# Which side chains suit a nanobody against a Stappiaceae DNA-binding domain-containing protein?

The surface this nanobody covers is a mostly helical patch, with some adjoining loop, on a DNA-binding domain-containing protein from Stappiaceae.

Target sequence: MESTRTPTEQSRLSPSSDHFTAYDAAHFSTYMQLLTFASDHASIDEMAQAVFGIDPATDPAHARQMVEAHLKRANWLLASGYKELFREAV

Starting nanobody: EVQLQESGGGLVQAGGSLRLSCAASGRTFDILIMGWFRQAPGKEREFVAEIDLSDGSTYYADSVKGRFTISRDNAKNTVYLQMNSLKPEDTAVYYCAALSRFNGFTLYWGQGTQVTVSS

A model of the two together, with the target as the first chain:
């Protein structure tokens, strides 16, 4: 969680790695919330506000970027990424 | 809450076979993957085999491919590890593990069962 070297702002939005990461572990609940909202057909704006606390009227590009990146990652985890989590449990 | 109970460990001669079982209870409907890890004395726990309960696909560590087979019962509550052509280096405590999607992808462990392969 606390690191002396942090990634750039863009690389901290959501990982695009083929592997399960420390960022993913820290954001599990975020991913589950997003998947629930998406299954309920929530809008990008609703998800940005509810999940990230981002006001979409103030910063619509950031709101969209955060939601889309994390939702893409959550879908990867649901479809296949959980297999990597299991294999790397040690 | 998932509880895992291993059985089937024991002493066997090199070249022999053993079959391990792991029975899951509790919130089993949420389990995505079950599998096996092992830990030899003085070594880190290592992955052995997994089976995805949704599609039946399997995956094995290179050290056991072709010798070990993971399978499941029809109810998807119990997984088995058939260990053939056993070698002394397979000696370890074997742990069952289950990955549940409940509460943020939670990993559960069994208590372990000893497998000892004598030369």
């Amino acid at each position: 969680m606390e690191s002396t070297r942090t990634p750039t702002e863009q690389s901290r939005l959501s990982p695009s790695s083929d592997h399960f990461t420390a960022y993913d572990a820290a954001h599990f609940s975020t991913y589950m919330q997003l998947l629930t909202f998406a299954s309920d057909h929530a809008s990008i704006d609703e998800m940005a506000q509810a999940v990230f606390g981002i006001d979409p009227a103030t910063d619509p590009a950031h709101a969209r970027q955060m939601v889309e990146a994390h939702l893409k990652r959550a879908n990867w985890l649901l479809a296949s990424g959980y297999k990597e989590l299991f294999r790397e449990a040690v | 809450e998932v509880q895992l109970q291993e059985s089937g460990g024991g002493l066997v001669q090199a070249g022999g076979s053993l079959r391990l079982s792991c029975a899951a209870s509790g919130r089993t409907f949420d389990i995505l993957i079950m599998g096996w890890f092992r830990q030899a004395p003085g070594k880190e726990r290592e992955f052995v085999a997994e089976i995805d309960l949704s599609d039946g696909s399997t995956y094995y560590a290179d050290s056991v491919k072709g010798r070990f087979t993971i399978s499941r019962d029809n109810a998807k509550n119990t997984v088995y590890l058939q260990m053939n052509s056993l070698k002394p280096e397979d000696t370890a405590v074997y742990y069952c593990a289950a990955l549940s999607r409940f509460n943020g992808f939670t990993l559960y462990w069994g208590q372990g069962t000893q497998v000892t392969v004598s030369s």

All structures and mutation effects here come from computational prediction, not measurement. Numbering runs sequentially along each chain, without an antibody scheme. Each design mutates the current lead, initially the starting nanobody.

## The CDR loops around target Tyr82 and Phe86

Is the design with p.Leu32Lys, p.Glu50Gln and p.Ala97Tyr predicted to bind worse than the current lead? Yes, worse. Originally, Leu32 rests against target Tyr82, Glu50 forms a salt bridge with target Arg87, and Ala97 meets target Phe86. The mutant has no reliable pose, so lost charge pairing and crowding are only possible explanations.

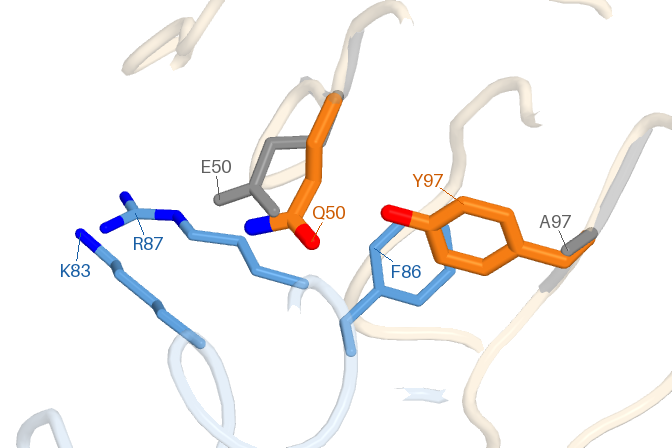
Mutations p.Glu50Gln and p.Ala97Tyr overlaid on the lead's pose near target Lys83, Phe86 and Arg87, with old side chains gray, new ones orange and target residues blue. These views use one predicted model apiece and draw its polar contacts as dashes; the text follows the consensus of the predictions, so the two can differ.

How is predicted binding affected by p.Leu32Asp, p.Ile33Trp and p.Gly35Asp in CDR1? Negatively. In the lead, Leu32 and Ile33 cover target Tyr82, Ile33 also meets target Lys83 and Phe86, and Gly35 grazes that phenylalanine. The mutant's placement is uncertain, but charge and bulk may fit poorly against these rings.

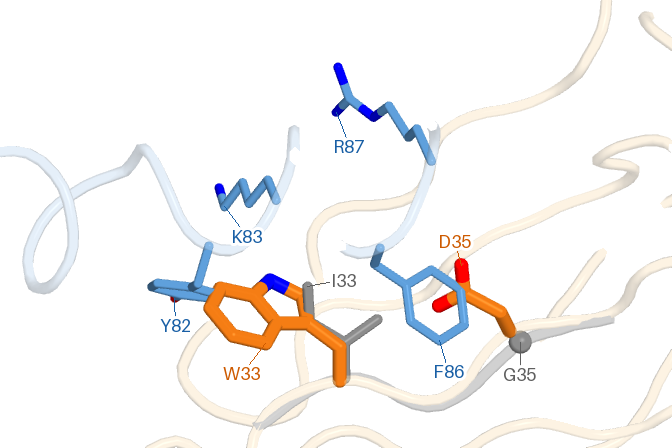
Overlay of p.Ile33Trp and p.Gly35Asp near target Tyr82, Lys83, Phe86 and Arg87.

If p.Phe105Lys were made, would the nanobody lose grip? Yes, its predicted grip would loosen. Phe105 in CDR3 lies against target Phe28, Leu77, Tyr82 and Leu85. Lysine yields no dependable pose, plausibly because burying its charge in this hydrophobic patch is costly.

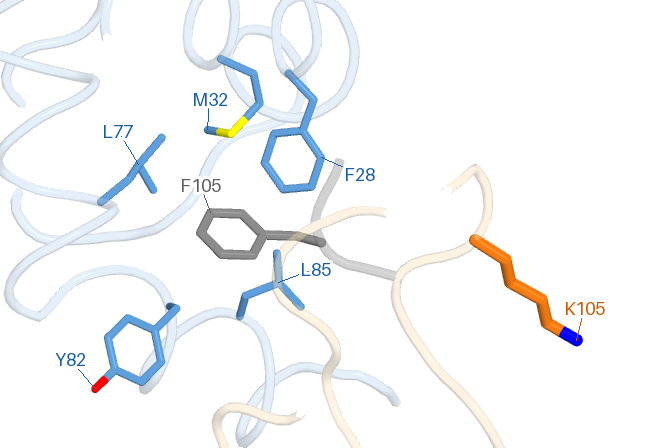
Overlay of p.Phe105Lys near target Phe28, Leu77, Tyr82 and Leu85.

Is p.Leu53Trp predicted to bind worse than the current lead? No, they're comparable, and the lead stays. Neither side chain at this CDR2 position keeps steady contact with the target.

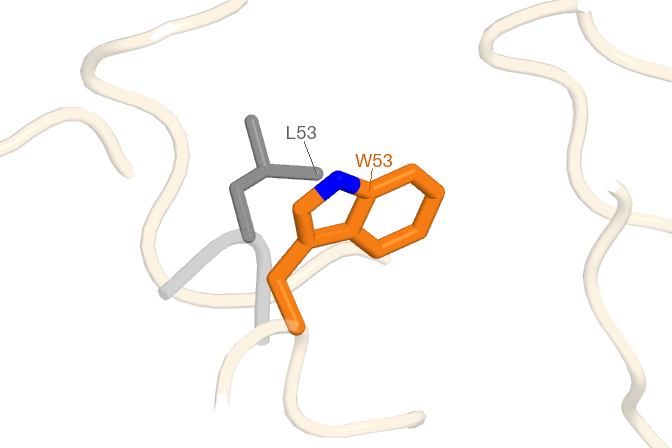
Mutation p.Leu53Trp, with no target residue close enough to draw.

How do p.Ser57Gln, p.Ala97Gln and p.Phe105Met affect modelled binding? Negatively. They replace a serine hydrogen-bonded to target Lys83, an alanine against target Phe86, and the ring on the hydrophobic patch. Without a trustworthy new pose, the cause stays unresolved.

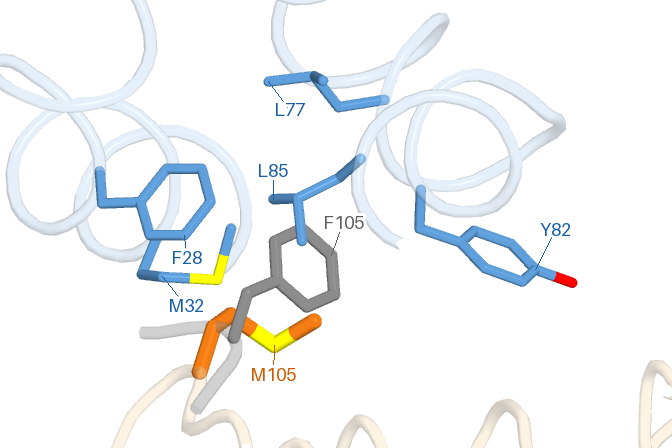
Overlay of p.Phe105Met near target Phe28, Leu77, Tyr82 and Leu85.

Would p.Gly35Ser, p.Ser54Arg and p.Gly104Ser cost the nanobody grip? Yes, a looser hold is predicted. The original residues only brush target Phe86, Tyr82 and Met32, respectively. Each replacement is larger and may lack room, though the mutant cannot be placed reliably.

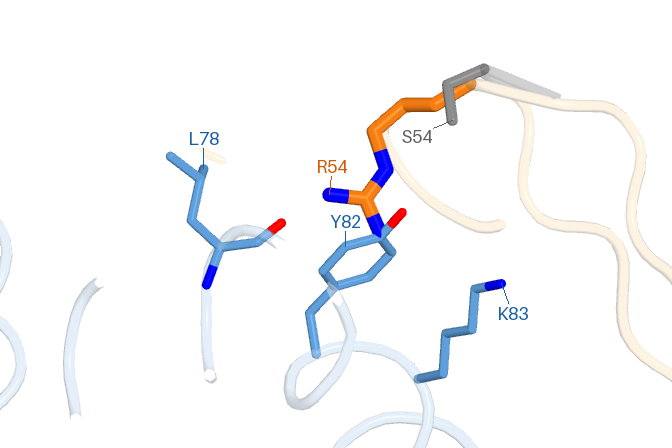
Overlay of p.Ser54Arg near target Leu78, Tyr82 and Lys83.

## Target Lys83, Arg87 and their aromatic neighbours

Is p.Ser57Gly expected to bind worse than the current lead? No, about the same, and it is not kept. Glycine gives up the CDR2 serine's hydrogen bond to target Lys83, suggesting that this bond contributes little.

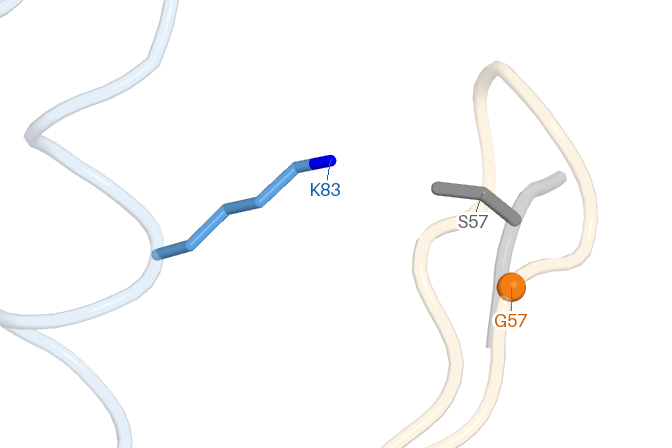
Mutation p.Ser57Gly beside target Lys83.

How is computed binding affected by p.Leu32Val, p.Ala97Gly and p.Leu99Ala? It suffers. All three shorten side chains that together cover target Tyr82, Leu85 and Phe86. The new contacts are uncertain, but the trimming may leave gaps in the hydrophobic core of the interface.

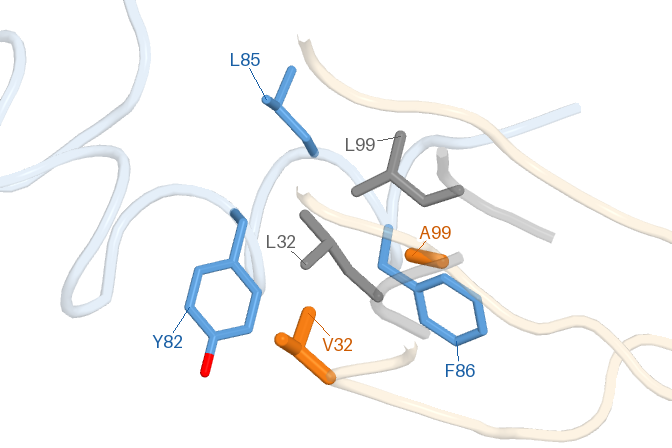
Mutations p.Leu99Ala and p.Leu32Val beside target Tyr82, Leu85 and Phe86.

With p.Glu50Pro, p.Ser57Asn and p.Tyr59Lys in CDR2, would the grip weaken? Yes, the prediction is weaker. Glu50 and Tyr59 both meet target Arg87 in the lead. No convincing pose emerges, but removing an acid and adding lysine near arginine is probably unfavorable, and proline may distort the backbone.

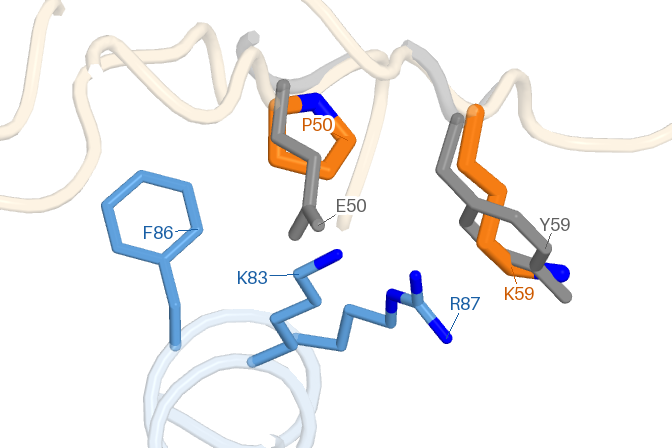
Overlay of p.Glu50Pro and p.Tyr59Lys near target Lys83, Phe86 and Arg87.

Is p.Tyr59Glu predicted to bind worse than the current lead? No, they're comparable, so tyrosine stays. Glutamate likewise leans on target Arg87, forming no salt bridge despite its charge, while nanobody Phe37 loses contact with target Ala89.

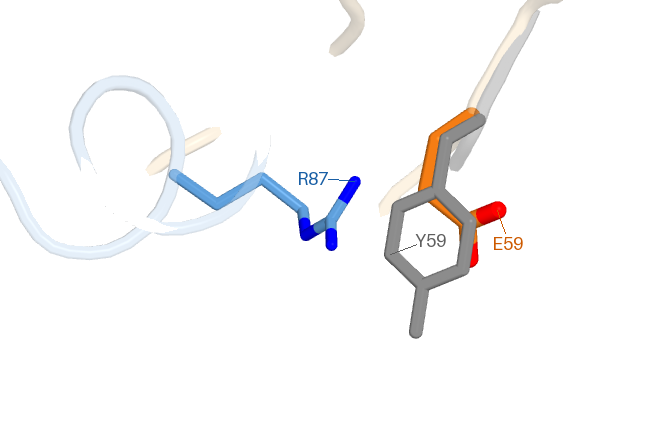
Mutation p.Tyr59Glu beside target Arg87.

How do p.Asp52Tyr, p.Ala97Val and p.Ala98Gln affect predicted binding? Negatively. Asp52 hydrogen-bonds to target Tyr82 and pairs with target Lys83, while both alanines lie near target Phe86. Lost polar contacts or added bulk could be responsible, but the mutant's arrangement is unclear.

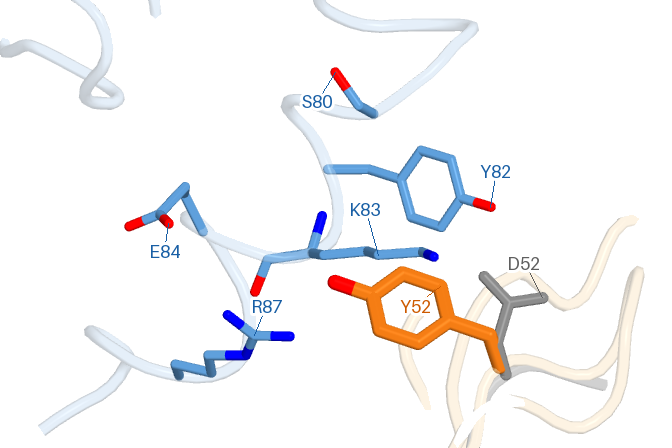
Overlay of p.Asp52Tyr near target Tyr82, Lys83 and Arg87.

If p.Tyr59Phe were made, would the nanobody lose grip? No, its predicted grip stays about the same, and the lead is unchanged. The ring still meets target Arg87, so the hydroxyl seems dispensable. Nanobody Leu107 also gains contact with target Ala89.

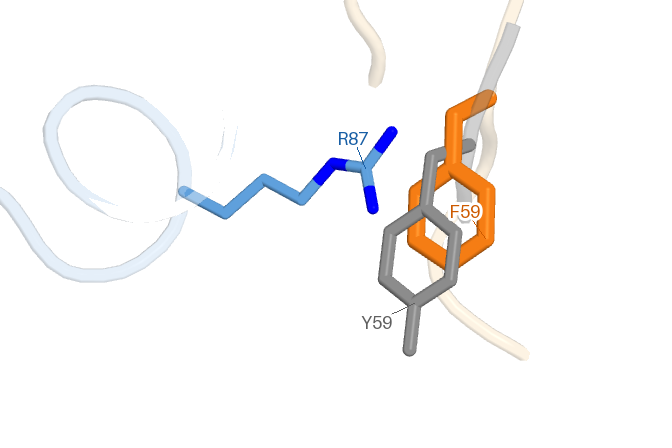
Mutation p.Tyr59Phe beside target Arg87.

Is the design with p.Ser54Gly, p.Tyr59Asp and p.Leu99Met predicted to bind worse than the current lead? No, it's better, and all three mutations carry forward. Asp59 forms a salt bridge with target Arg87, where tyrosine only made packing contact. Met99 keeps target Leu85 and Phe86 but leaves Tyr82, which Gly54 no longer grazes either. Framework contacts with target Val90 disappear. The new charge pair may outweigh these losses, though no mutation is isolated.

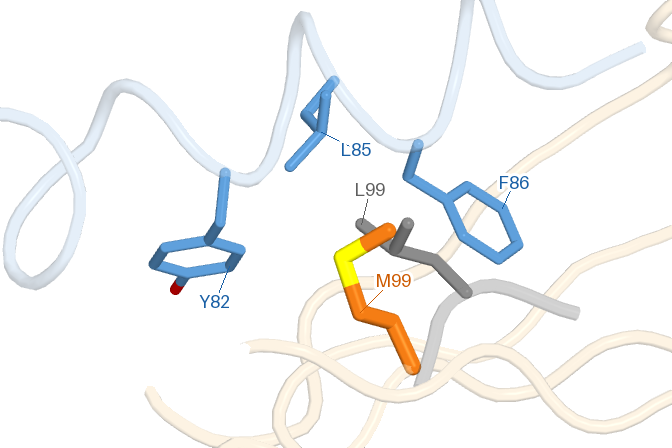
Mutation p.Leu99Met beside target Tyr82, Leu85 and Phe86.

## The target's helical face and C-terminal tail

How is predicted binding affected by p.Asp55Lys, p.Gly104Leu and p.Leu107Arg? Positively, and this design becomes the current lead. In CDR3, Leu104 settles against target Phe28 and Tyr82, where glycine offered little. Arg107 keeps leucine's contact with target Phe86 and adds hydrogen bonds to the target backbone at Phe86 and Glu88. Framework Arg45 gains a backbone hydrogen bond with target Val90. Together these may offset losing Asp55's salt bridge to target Lys83 and Phe105's contacts with target Met32 and Leu77.

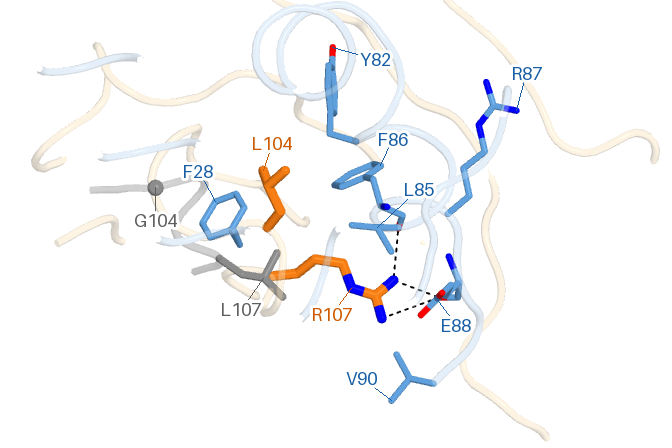
Mutations p.Leu107Arg and p.Gly104Leu beside target Phe28, Tyr82, Phe86 and Glu88.

Would p.Leu32Phe, p.Glu50Gln and p.Asp59Gln loosen the grip? Yes, the predicted grip is far looser. Both acids pair with target Arg87 in the lead, which neutral glutamine cannot do by charge. A larger residue against target Tyr82 may also matter, and no reliable pose settles the question.

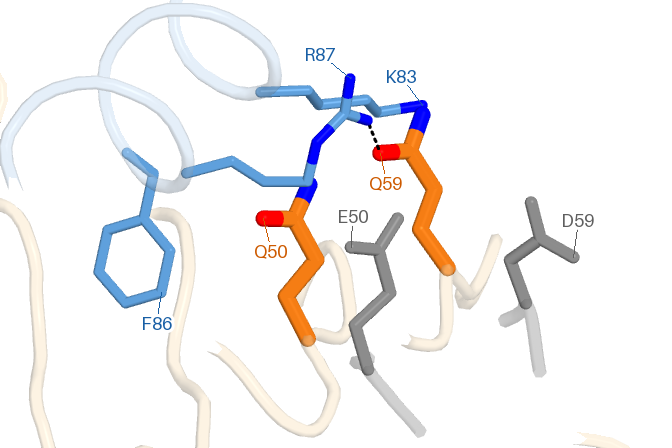
Mutations p.Glu50Gln and p.Asp59Gln beside target Lys83, Phe86 and Arg87.

Is p.Ile33Val predicted to bind worse than the current lead? No, it's far better and becomes the new lead. Valine, one carbon smaller, keeps this CDR1 position against target Tyr82 and Phe86. Nanobody Leu32 now reaches target Leu78, while Asp52 loses its salt bridge to target Lys83. The smaller side chain may let the surfaces fit more snugly, but the contacts alone don't explain so large a gain.

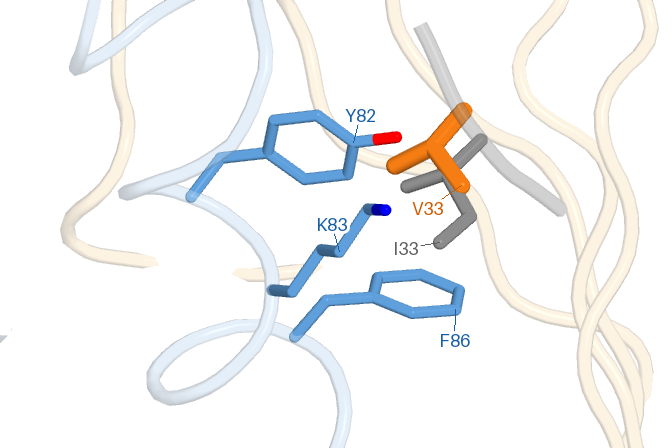
Mutation p.Ile33Val beside target Tyr82, Lys83 and Phe86.

How do p.Leu32Phe, p.Val33Leu and p.Phe105Met affect modelled binding? Very negatively. Phe32 keeps target Tyr82 but loses Leu78, and nanobody Asp52 loses its hydrogen bond to that tyrosine. Leu33 retains valine's partners, and Met105 touches target Phe20, Ala25 and Phe28, as Phe105 does in the current lead. All three remain hydrophobic, so shape probably matters.

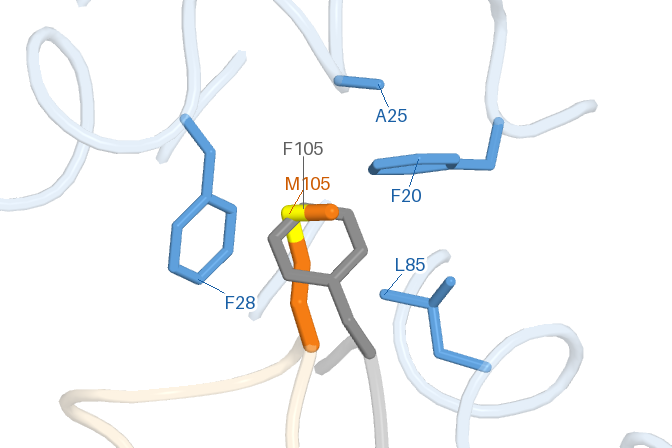
Mutation p.Phe105Met beside target Phe20, Ala25, Phe28 and Leu85.

If p.Ala97Tyr were made alone, would the nanobody lose grip? Yes, its predicted grip would loosen greatly. Alanine sits directly against target Phe86, and tyrosine gives no credible pose, probably because its ring cannot fit there.

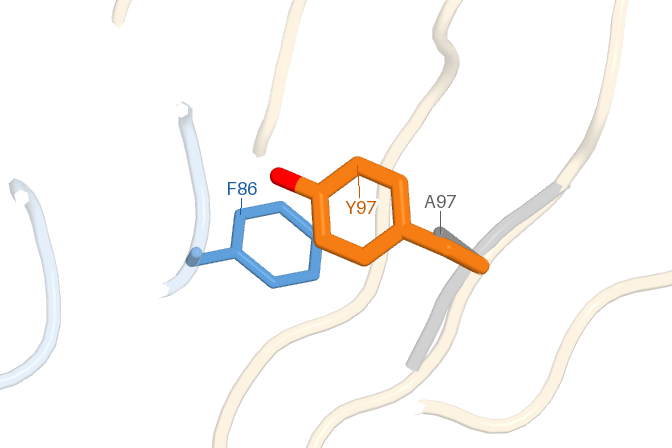
Overlay of p.Ala97Tyr near target Phe86.

Is the design with p.Asp59Tyr, p.Met99Leu and p.Arg101Ile predicted to bind worse than the current lead? Yes, far worse. Tyr59 touches target Arg87 without the salt bridge. Leu99 trades target Leu85 for Tyr82, which nanobody Leu104 no longer reaches. Ile101 rests on target Leu78, which arginine only skimmed, but this apparently fails to compensate.

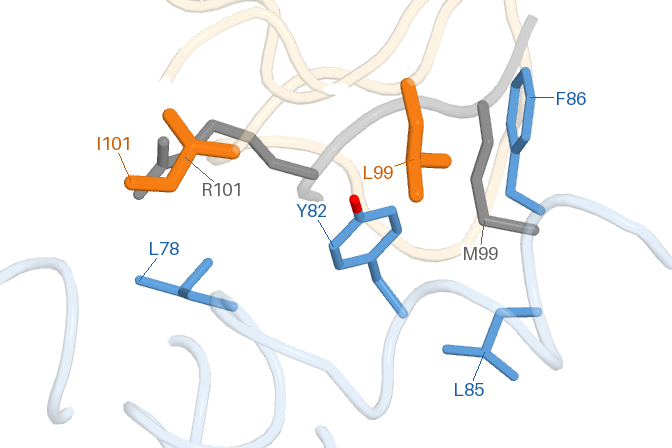
Mutations p.Met99Leu and p.Arg101Ile beside target Leu78, Tyr82, Leu85 and Phe86.

## The whole interface

The best design carries p.Ile33Val, p.Ser54Gly, p.Asp55Lys, p.Tyr59Asp, p.Leu99Met, p.Gly104Leu and p.Leu107Arg. It is predicted to bind far better than the start, with a confidently modelled interface.

Final nanobody: EVQLQESGGGLVQAGGSLRLSCAASGRTFDILVMGWFRQAPGKEREFVAEIDLGKGSTDYADSVKGRFTISRDNAKNTVYLQMNSLKPEDTAVYYCAAMSRFNLFTRYWGQGTQVTVSS

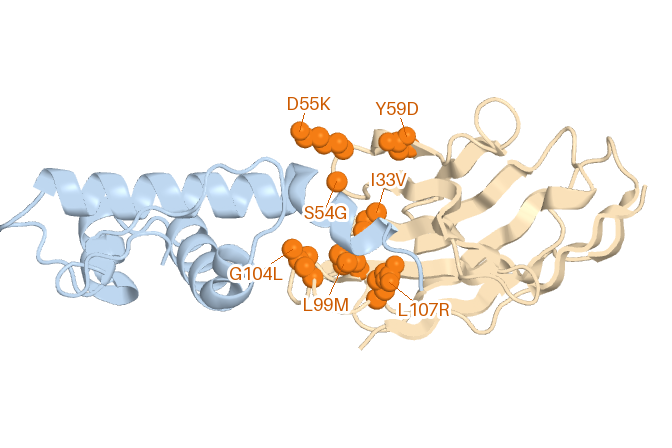
The final complex, with the target pale blue, the nanobody pale orange and side chains that differ from the start as orange spheres.

What does this target want from a binder? The predictions favor closely fitted hydrophobic side chains around target Tyr82 and Phe86: Leu32, Val33, Ala97, Met99 and Leu104 on the nanobody, with Phe105 covering target Phe20, Ala25 and Phe28. Only valine's benefit is shown by a single mutation.

Around that core, they favor acids at nanobody positions 50 and 59 for target Arg87, Asp52 hydrogen-bonding to target Tyr82, and Arg107 bonding to the target backbone, while the framework holds the target's tail. Contacts with target Lys83 appear expendable.

They disfavor a bulky ring at nanobody position 97 and lysine at 105. Less certainly, since the evidence comes from combined mutations, they also disfavor neutralizing the acids at 50 and 59, enlarging positions 32 and 33, or trimming several core side chains at once.